Interviewer: The target is a HEPN domain-containing protein from Pseudomonadota: MLDPRELLDLATELATSSGSAGQNPARRCRAVSTAYYALFHALLRRAADEFVGRRHQGEASYTLLYRGFAHARMKQVCEELDKPSLRPVYRDKLKRAAVSPAVRYLATSFVELQEARHRADYDPEAATSDADAARACLLADFGMKSLDQADTAEIRDILALMLMDQRR

The starting nanobody, numbered sequentially along its chain, is: QVQLQESGGGLVQPGGSLRLSCAASGSIFRRSTLGWYRQPPGKQREWVATILGPDFMSYADSVKGRFAISRDNAKNTVYLQMNDLKPEDTAVYYCNAYRWNRESWGQGTQVTVSS

Predicted complex (target, then binder):
Amino acid sequence: MLDPRELLDLATELATSSGSAGQNPARRCRAVSTAYYALFHALLRRAADEFVGRRHQGEASYTLLYRGFAHARMKQVCEELDKPSLRPVYRDKLKRAAVSPAVRYLATSFVELQEARHRADYDPEAATSDADAARACLLADFGMKSLDQADTAEIRDILALMLMDQRR
Amino acid sequence: QVQLQESGGGLVQPGGSLRLSCAASGSIFRRSTLGWYRQPPGKQREWVATILGPDFMSYADSVKGRFAISRDNAKNTVYLQMNDLKPEDTAVYYCNAYRWNRESWGQGTQVTVSS
């Protein structure tokens, strides 16, 4: 099981200039994608801990739930949470008129990272700068801290919403 | 789509202080990740500080404890308070706003630390 903090440490190392390493475009792109995956796995780990239980790591149910998250659905939820106000369907599902600042910062970090990762991995015209790589690492750190600070009941509801297939 | 304008640069002696301001136009300022970067003479632009929210700020090691970033959403302004300035802090300072795959830079303001 990947450790989100270790992934973020690796992303930071990839992003930090030290002679030729910092001048390598591939390292900058990899730093962005690794930073995204640090936050992505932090969310998955938190969900599996909340819904299955940390003491059940290594059981099939923990792994199945952990692998039940889809990038696109997580982004869709986070895009909604990042808006000034929630659409009525989300207010009804969450039983909340708005989300806390911690959840909003988490959502902001996730969306920004996924967009940056998509460009770094797939856009042939995109050039990932040192600033882009450094920003990705900071956003991942902010997102992981936001996740830790969020109210447990609120984050549990958000994580459950991310597991729901929109077609259902 | 965000326009940024820095101000507050100038000449200062070592140990002195300056406060940089960056005024933003546009409605997405509150939702943007805001930062300060600098370009020392003859060097590449480097990150200085980033702020997402009141408890979500980070700094380059070289400026920790001396610089403080803040934002005022009502005034659409981000600040960089620079204390205990050193000759190494001499650079053009740039404000940056980042939101949903879009990045805006200011024109820069010169900070010169010299005796």

All structures and binding outcomes here are computed predictions, not measurements.

What does W100R do in the binder's CDR3?

Designer: W100 lies against target E79 and V111, hydrogen-bonding to D82 and, through its backbone, to E112. With arginine, computed binding goes up sharply. R100 keeps the V111 contact and backbone bond and forms salt bridges with target E79 and E115, so a positive charge probably suits this acidic patch. This variant becomes the parent sequence, the base for further mutations.

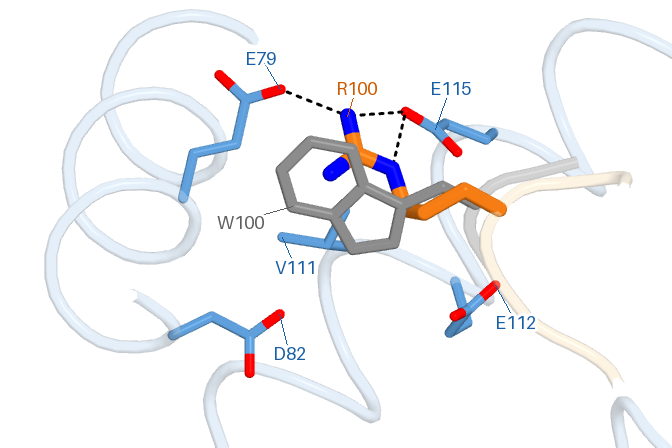
W100R, with the old side chain gray, the new one orange, and target E79, D82, V111, E112 and E115 blue. Only one of the repeated predictions is pictured each time, with dashes for its possible hydrogen bonds; the description keeps to bonds found in a majority of the models.

Interviewer: What about R100N?

Designer: It replaces the arginine bridging target E79 and E115. Predicted affinity is much lower. Asparagine retains only the backbone bond to target E112, apparently lacking the necessary reach and charge.

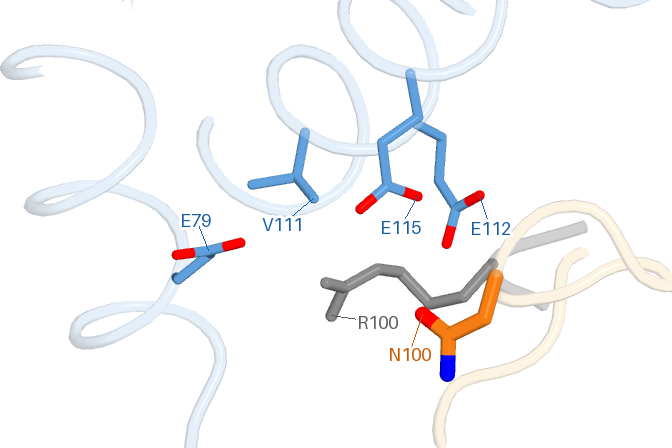
R100N beside target E79, V111, E112 and E115.

Interviewer: And R99I, next door?

Designer: R99 forms salt bridges with target D82 and E112. The mutation is predicted to be very damaging. Isoleucine only grazes E112, and losing both charge pairs is the likely cause.

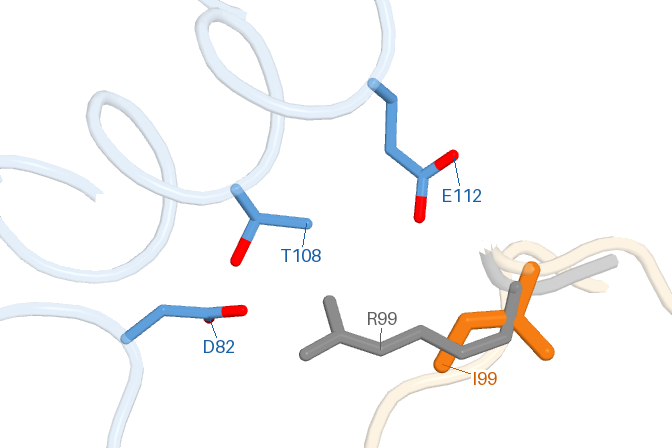
R99I with target D82, T108 and E112.

Interviewer: How does R31Q fare in CDR1?

Designer: R31 hydrogen-bonds to the backbone of target D82. Computed binding goes up, and Q31 joins the parent sequence. Glutamine makes the same bond, so the contacts don't explain the gain.

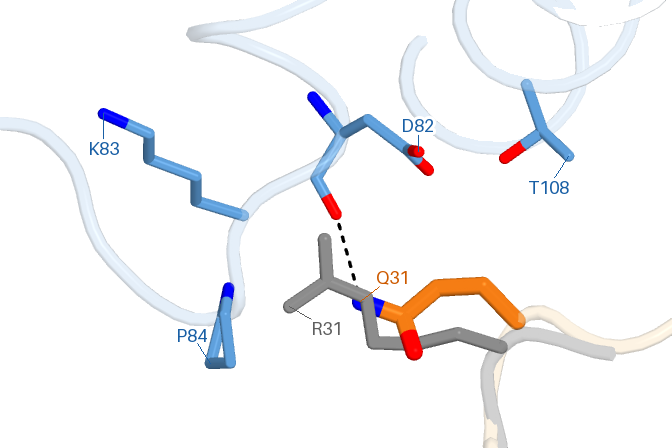
R31Q near target D82, K83, P84 and T108.

Interviewer: What happens with N101L in CDR3?

Designer: N101 rests against target R119. Leucine is predicted to be tolerated, with no real gain, so N101 stays. L101 touches target E115, A116 and R119, but binder Y98 loses its hydrogen bond to R119, and these effects may cancel.

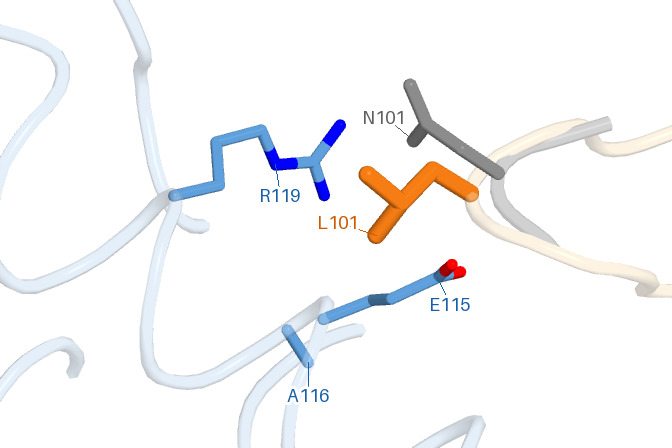
N101L alongside target E115, A116 and R119.

Interviewer: And S58I in CDR2?

Designer: S58 sits against target F142. Computed binding goes down steeply. Isoleucine meets target L138 instead and the binder shifts, separating its W47 from L138 and its L52 and F56 from target Y105. The larger, branched side chain may not fit the original arrangement.

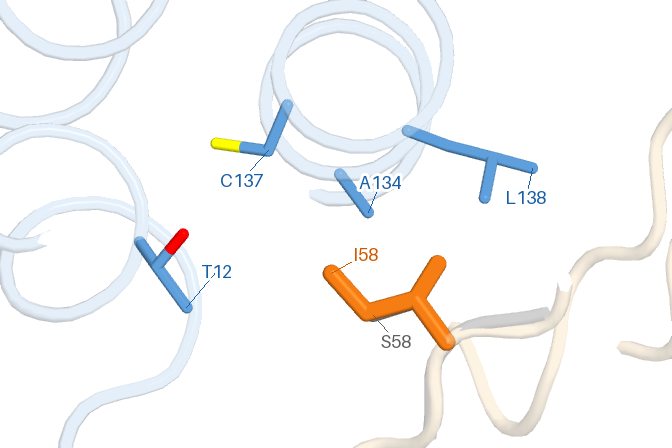
S58I, with the old binder laid onto the new pose, near target T12, A134, C137 and L138.

Interviewer: What does T33Y+F56L+Y98D do across the three loops?

Designer: T33 brushes target L139, while F56 contacts target Y105, F142, K145, S146 and Q149. Y98 hydrogen-bonds to target R119 and leans on R135. Together the mutations are predicted to be very harmful. Y33 gains broad contact, including a hydrogen bond to target S109, and D98 pairs with target R135, but L56 keeps only target Y105 and K145. Losing two aromatic rings may outweigh the gains, though no single mutation can be blamed.

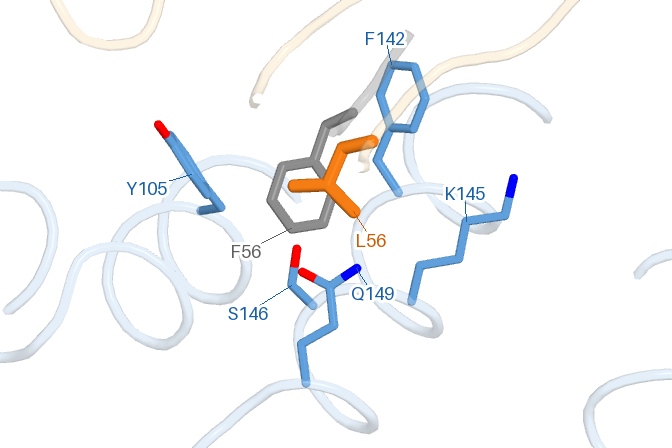
F56L with target Y105, F142, K145, S146 and Q149.

Interviewer: What about R30S in CDR1?

Designer: R30 has no lasting contact with the target. Predicted affinity is about the same, and the parent sequence keeps R30. Serine finds no partner either, which probably explains the indifference.

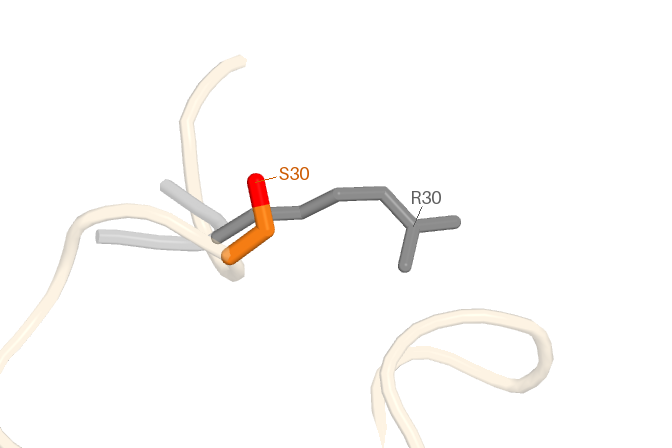
R30S, with no target residue close enough to draw.

Interviewer: How about F29Y+Q31F+P54D?

Designer: In CDR1, F29 has no stable partner and Q31 bonds to the backbone of target D82. P54, in CDR2, rests on target Y105. Predicted affinity is higher, and all three mutations enter the parent sequence. D54 hydrogen-bonds to Y105, while neither Y29 nor F31 steadily touches the target. The binder repositions, bringing its S32 onto target E112 and its T33 onto target R135, while its L52 and F56 leave Y105. The new bond or the new seating could be responsible, but the mutations' contributions can't be separated.

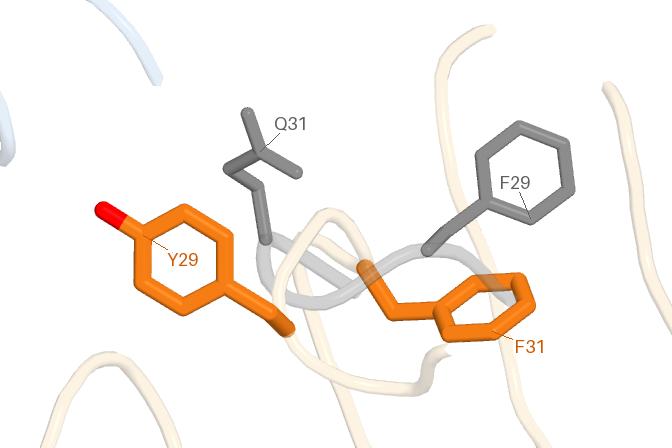
Q31F and F29Y, with the old binder laid onto the new pose and no target residue close enough to draw.

Interviewer: What follows from R100G?

Designer: R100 pairs with target E79 and E115 and lies along V111 and E112. Computed binding goes far down. Glycine preserves just the backbone bond to E112, suggesting, as asparagine does, that this bond cannot make up for the missing side-chain contacts.

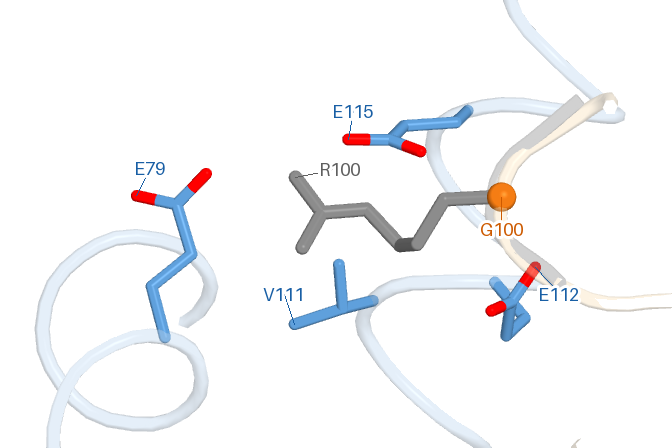
R100G among target E79, V111, E112 and E115.

Interviewer: And reversing a charge with R99E?

Designer: R99 now has a salt bridge with target D82. The reversal is predicted to be highly damaging. Glutamate scarcely reaches target E112, and the binder moves, breaking the bridge between its framework R45 and target D130. Repulsion is plausible, but neutral isoleucine also fares badly, so the missing positive charge is the likelier common cause.

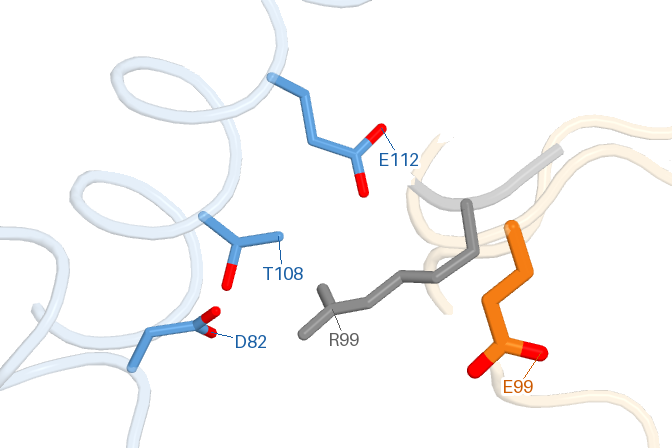
R99E near target D82, T108 and E112.

Interviewer: What does Y98T do?

Designer: Y98 lies against target E112 and R135 and hydrogen-bonds to R119. Predicted affinity is lower. Threonine keeps only the R135 contact, presumably being too short to span all three residues.

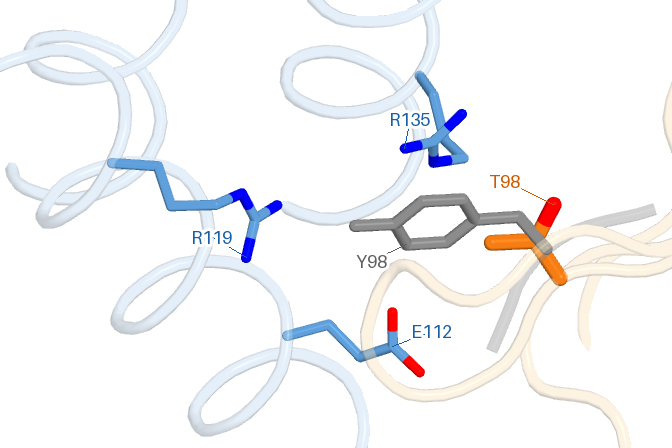
Y98T with target E112, R119 and R135.

Interviewer: How does T33E fare?

Designer: T33 touches target R135 and L139. Computed binding goes down markedly. Glutamate gains a salt bridge with R135, but the pose changes, and binder Y37, R45 and W47 lose target A131, D130 and L138, respectively. The new charge pair seems a poor trade for those framework contacts.

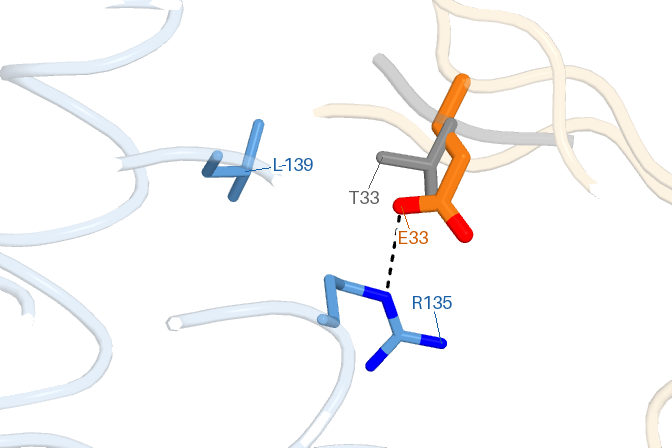
T33E beside target R135 and L139.

Interviewer: And L52I in CDR2?

Designer: L52 nestles against target L138, L139 and F142. The swap is predicted to be harmful. Isoleucine touches the same hydrophobic residues, but binder D54 loses its bond to target Y105. Branching closer to the backbone may nudge the loop.

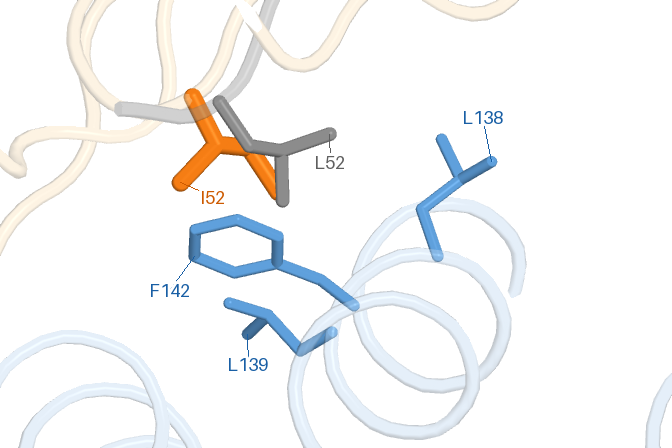
L52I against target L138, L139 and F142.

Interviewer: What about D54V+F56L+R100N?

Designer: D54 bonds to target Y105, F56 covers target F142 and K145, and R100 bridges target E79 and E115. Predicted affinity is far lower. V54 hardly meets Y105, L56 retains only F142, and N100 just skims target E112. R100N alone is very costly in an earlier parent sequence, so it could suffice here, and the share of the other two is unknown.

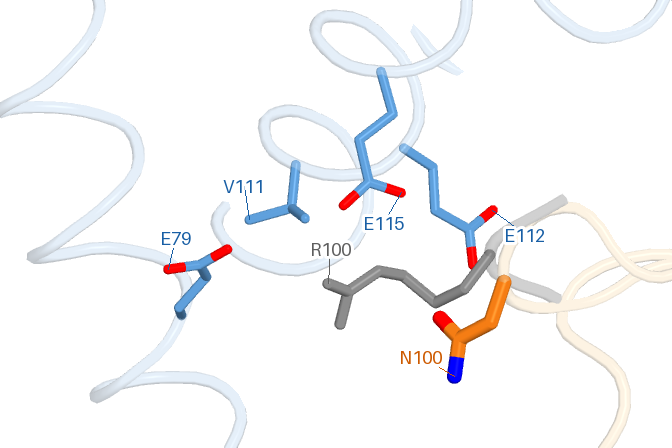
R100N with target E79, V111, E112 and E115.

Interviewer: What happens with S32N+N96K+Y98N?

Designer: S32 hydrogen-bonds to target E112, N96 in CDR3 grazes target R135, and Y98 spans target E112, R119 and R135. The combination is predicted to be severely damaging. In a shifted pose, N32 meets target T108, K96 has no steady partner, and N98 only brushes E112 and R135. The lost hydrogen bonds may matter, though the cause can't be assigned to one mutation.

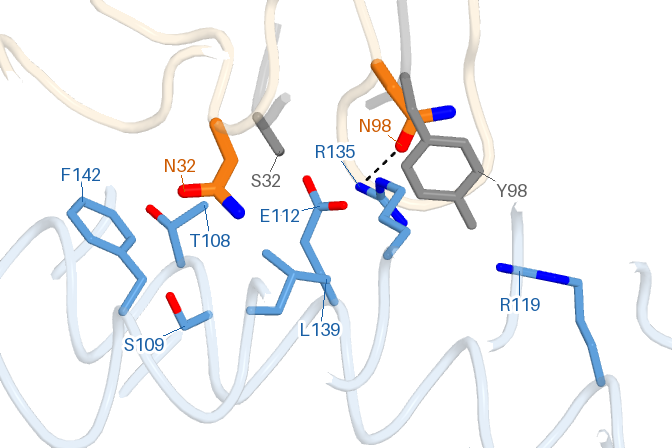
S32N and Y98N near target T108, E112, R119 and R135.

Interviewer: And Y98S?

Designer: It replaces the same tyrosine, with its contacts to target E112, R119 and R135. Computed binding goes down a long way. Serine makes only glancing contact with E112, and binder D54 loses its bond to target Y105. Threonine may cost less because its extra methyl group helps it stay against R135.

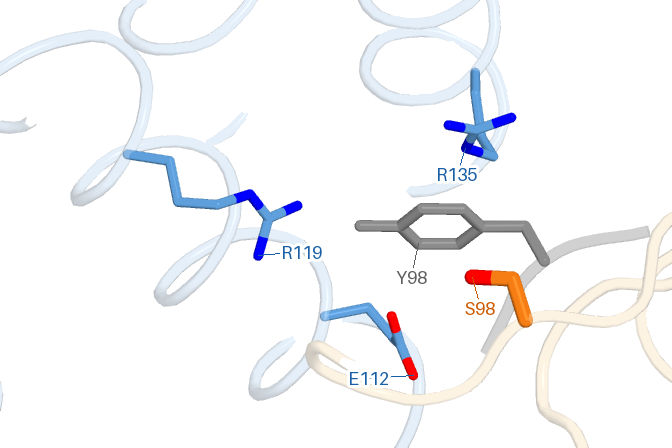
Y98S beside target E112, R119 and R135.

Interviewer: Which design comes out best overall?

Designer: The one carrying F29Y+R31F+P54D+W100R relative to the start. Its predicted affinity is much higher, and its interface is modelled with confidence. Its sequence is: QVQLQESGGGLVQPGGSLRLSCAASGSIYRFSTLGWYRQPPGKQREWVATILGDDFMSYADSVKGRFAISRDNAKNTVYLQMNDLKPEDTAVYYCNAYRRNRESWGQGTQVTVSS

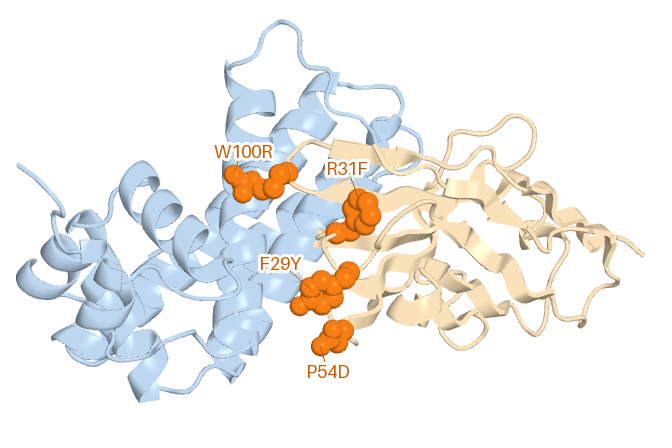
The final complex, with the target pale blue, the binder pale orange, and side chains that differ from the start as orange spheres.

Interviewer: What does this target want from a binder?

Designer: The predictions favor long, positive side chains at binder positions 99 and 100, where arginines meet the acidic helical surface formed by target E79, D82, E112 and E115. Beside them, they favor tyrosine at 98, large enough to lie against target E112 and R135 while bonding to R119.

The target's hydrophobic patch at L138, L139 and F142 is best matched by leucine at binder position 52, supported by W47, T50 and probably an aromatic ring at 56, although F56 is only changed in combinations. Binder S32 and D54 add hydrogen bonds whose individual worth is uncertain. Small residues at 33 and 58 appear to preserve the binder's seating, while 30 and 101 each tolerate the replacement tried.

The predictions argue against removing either CDR3 arginine, shrinking Y98, placing isoleucine at 52 or 58, or putting glutamate at 33. They favor a new contact when the interface as a whole benefits, since even an added salt bridge can come with lower predicted affinity if other contacts are lost.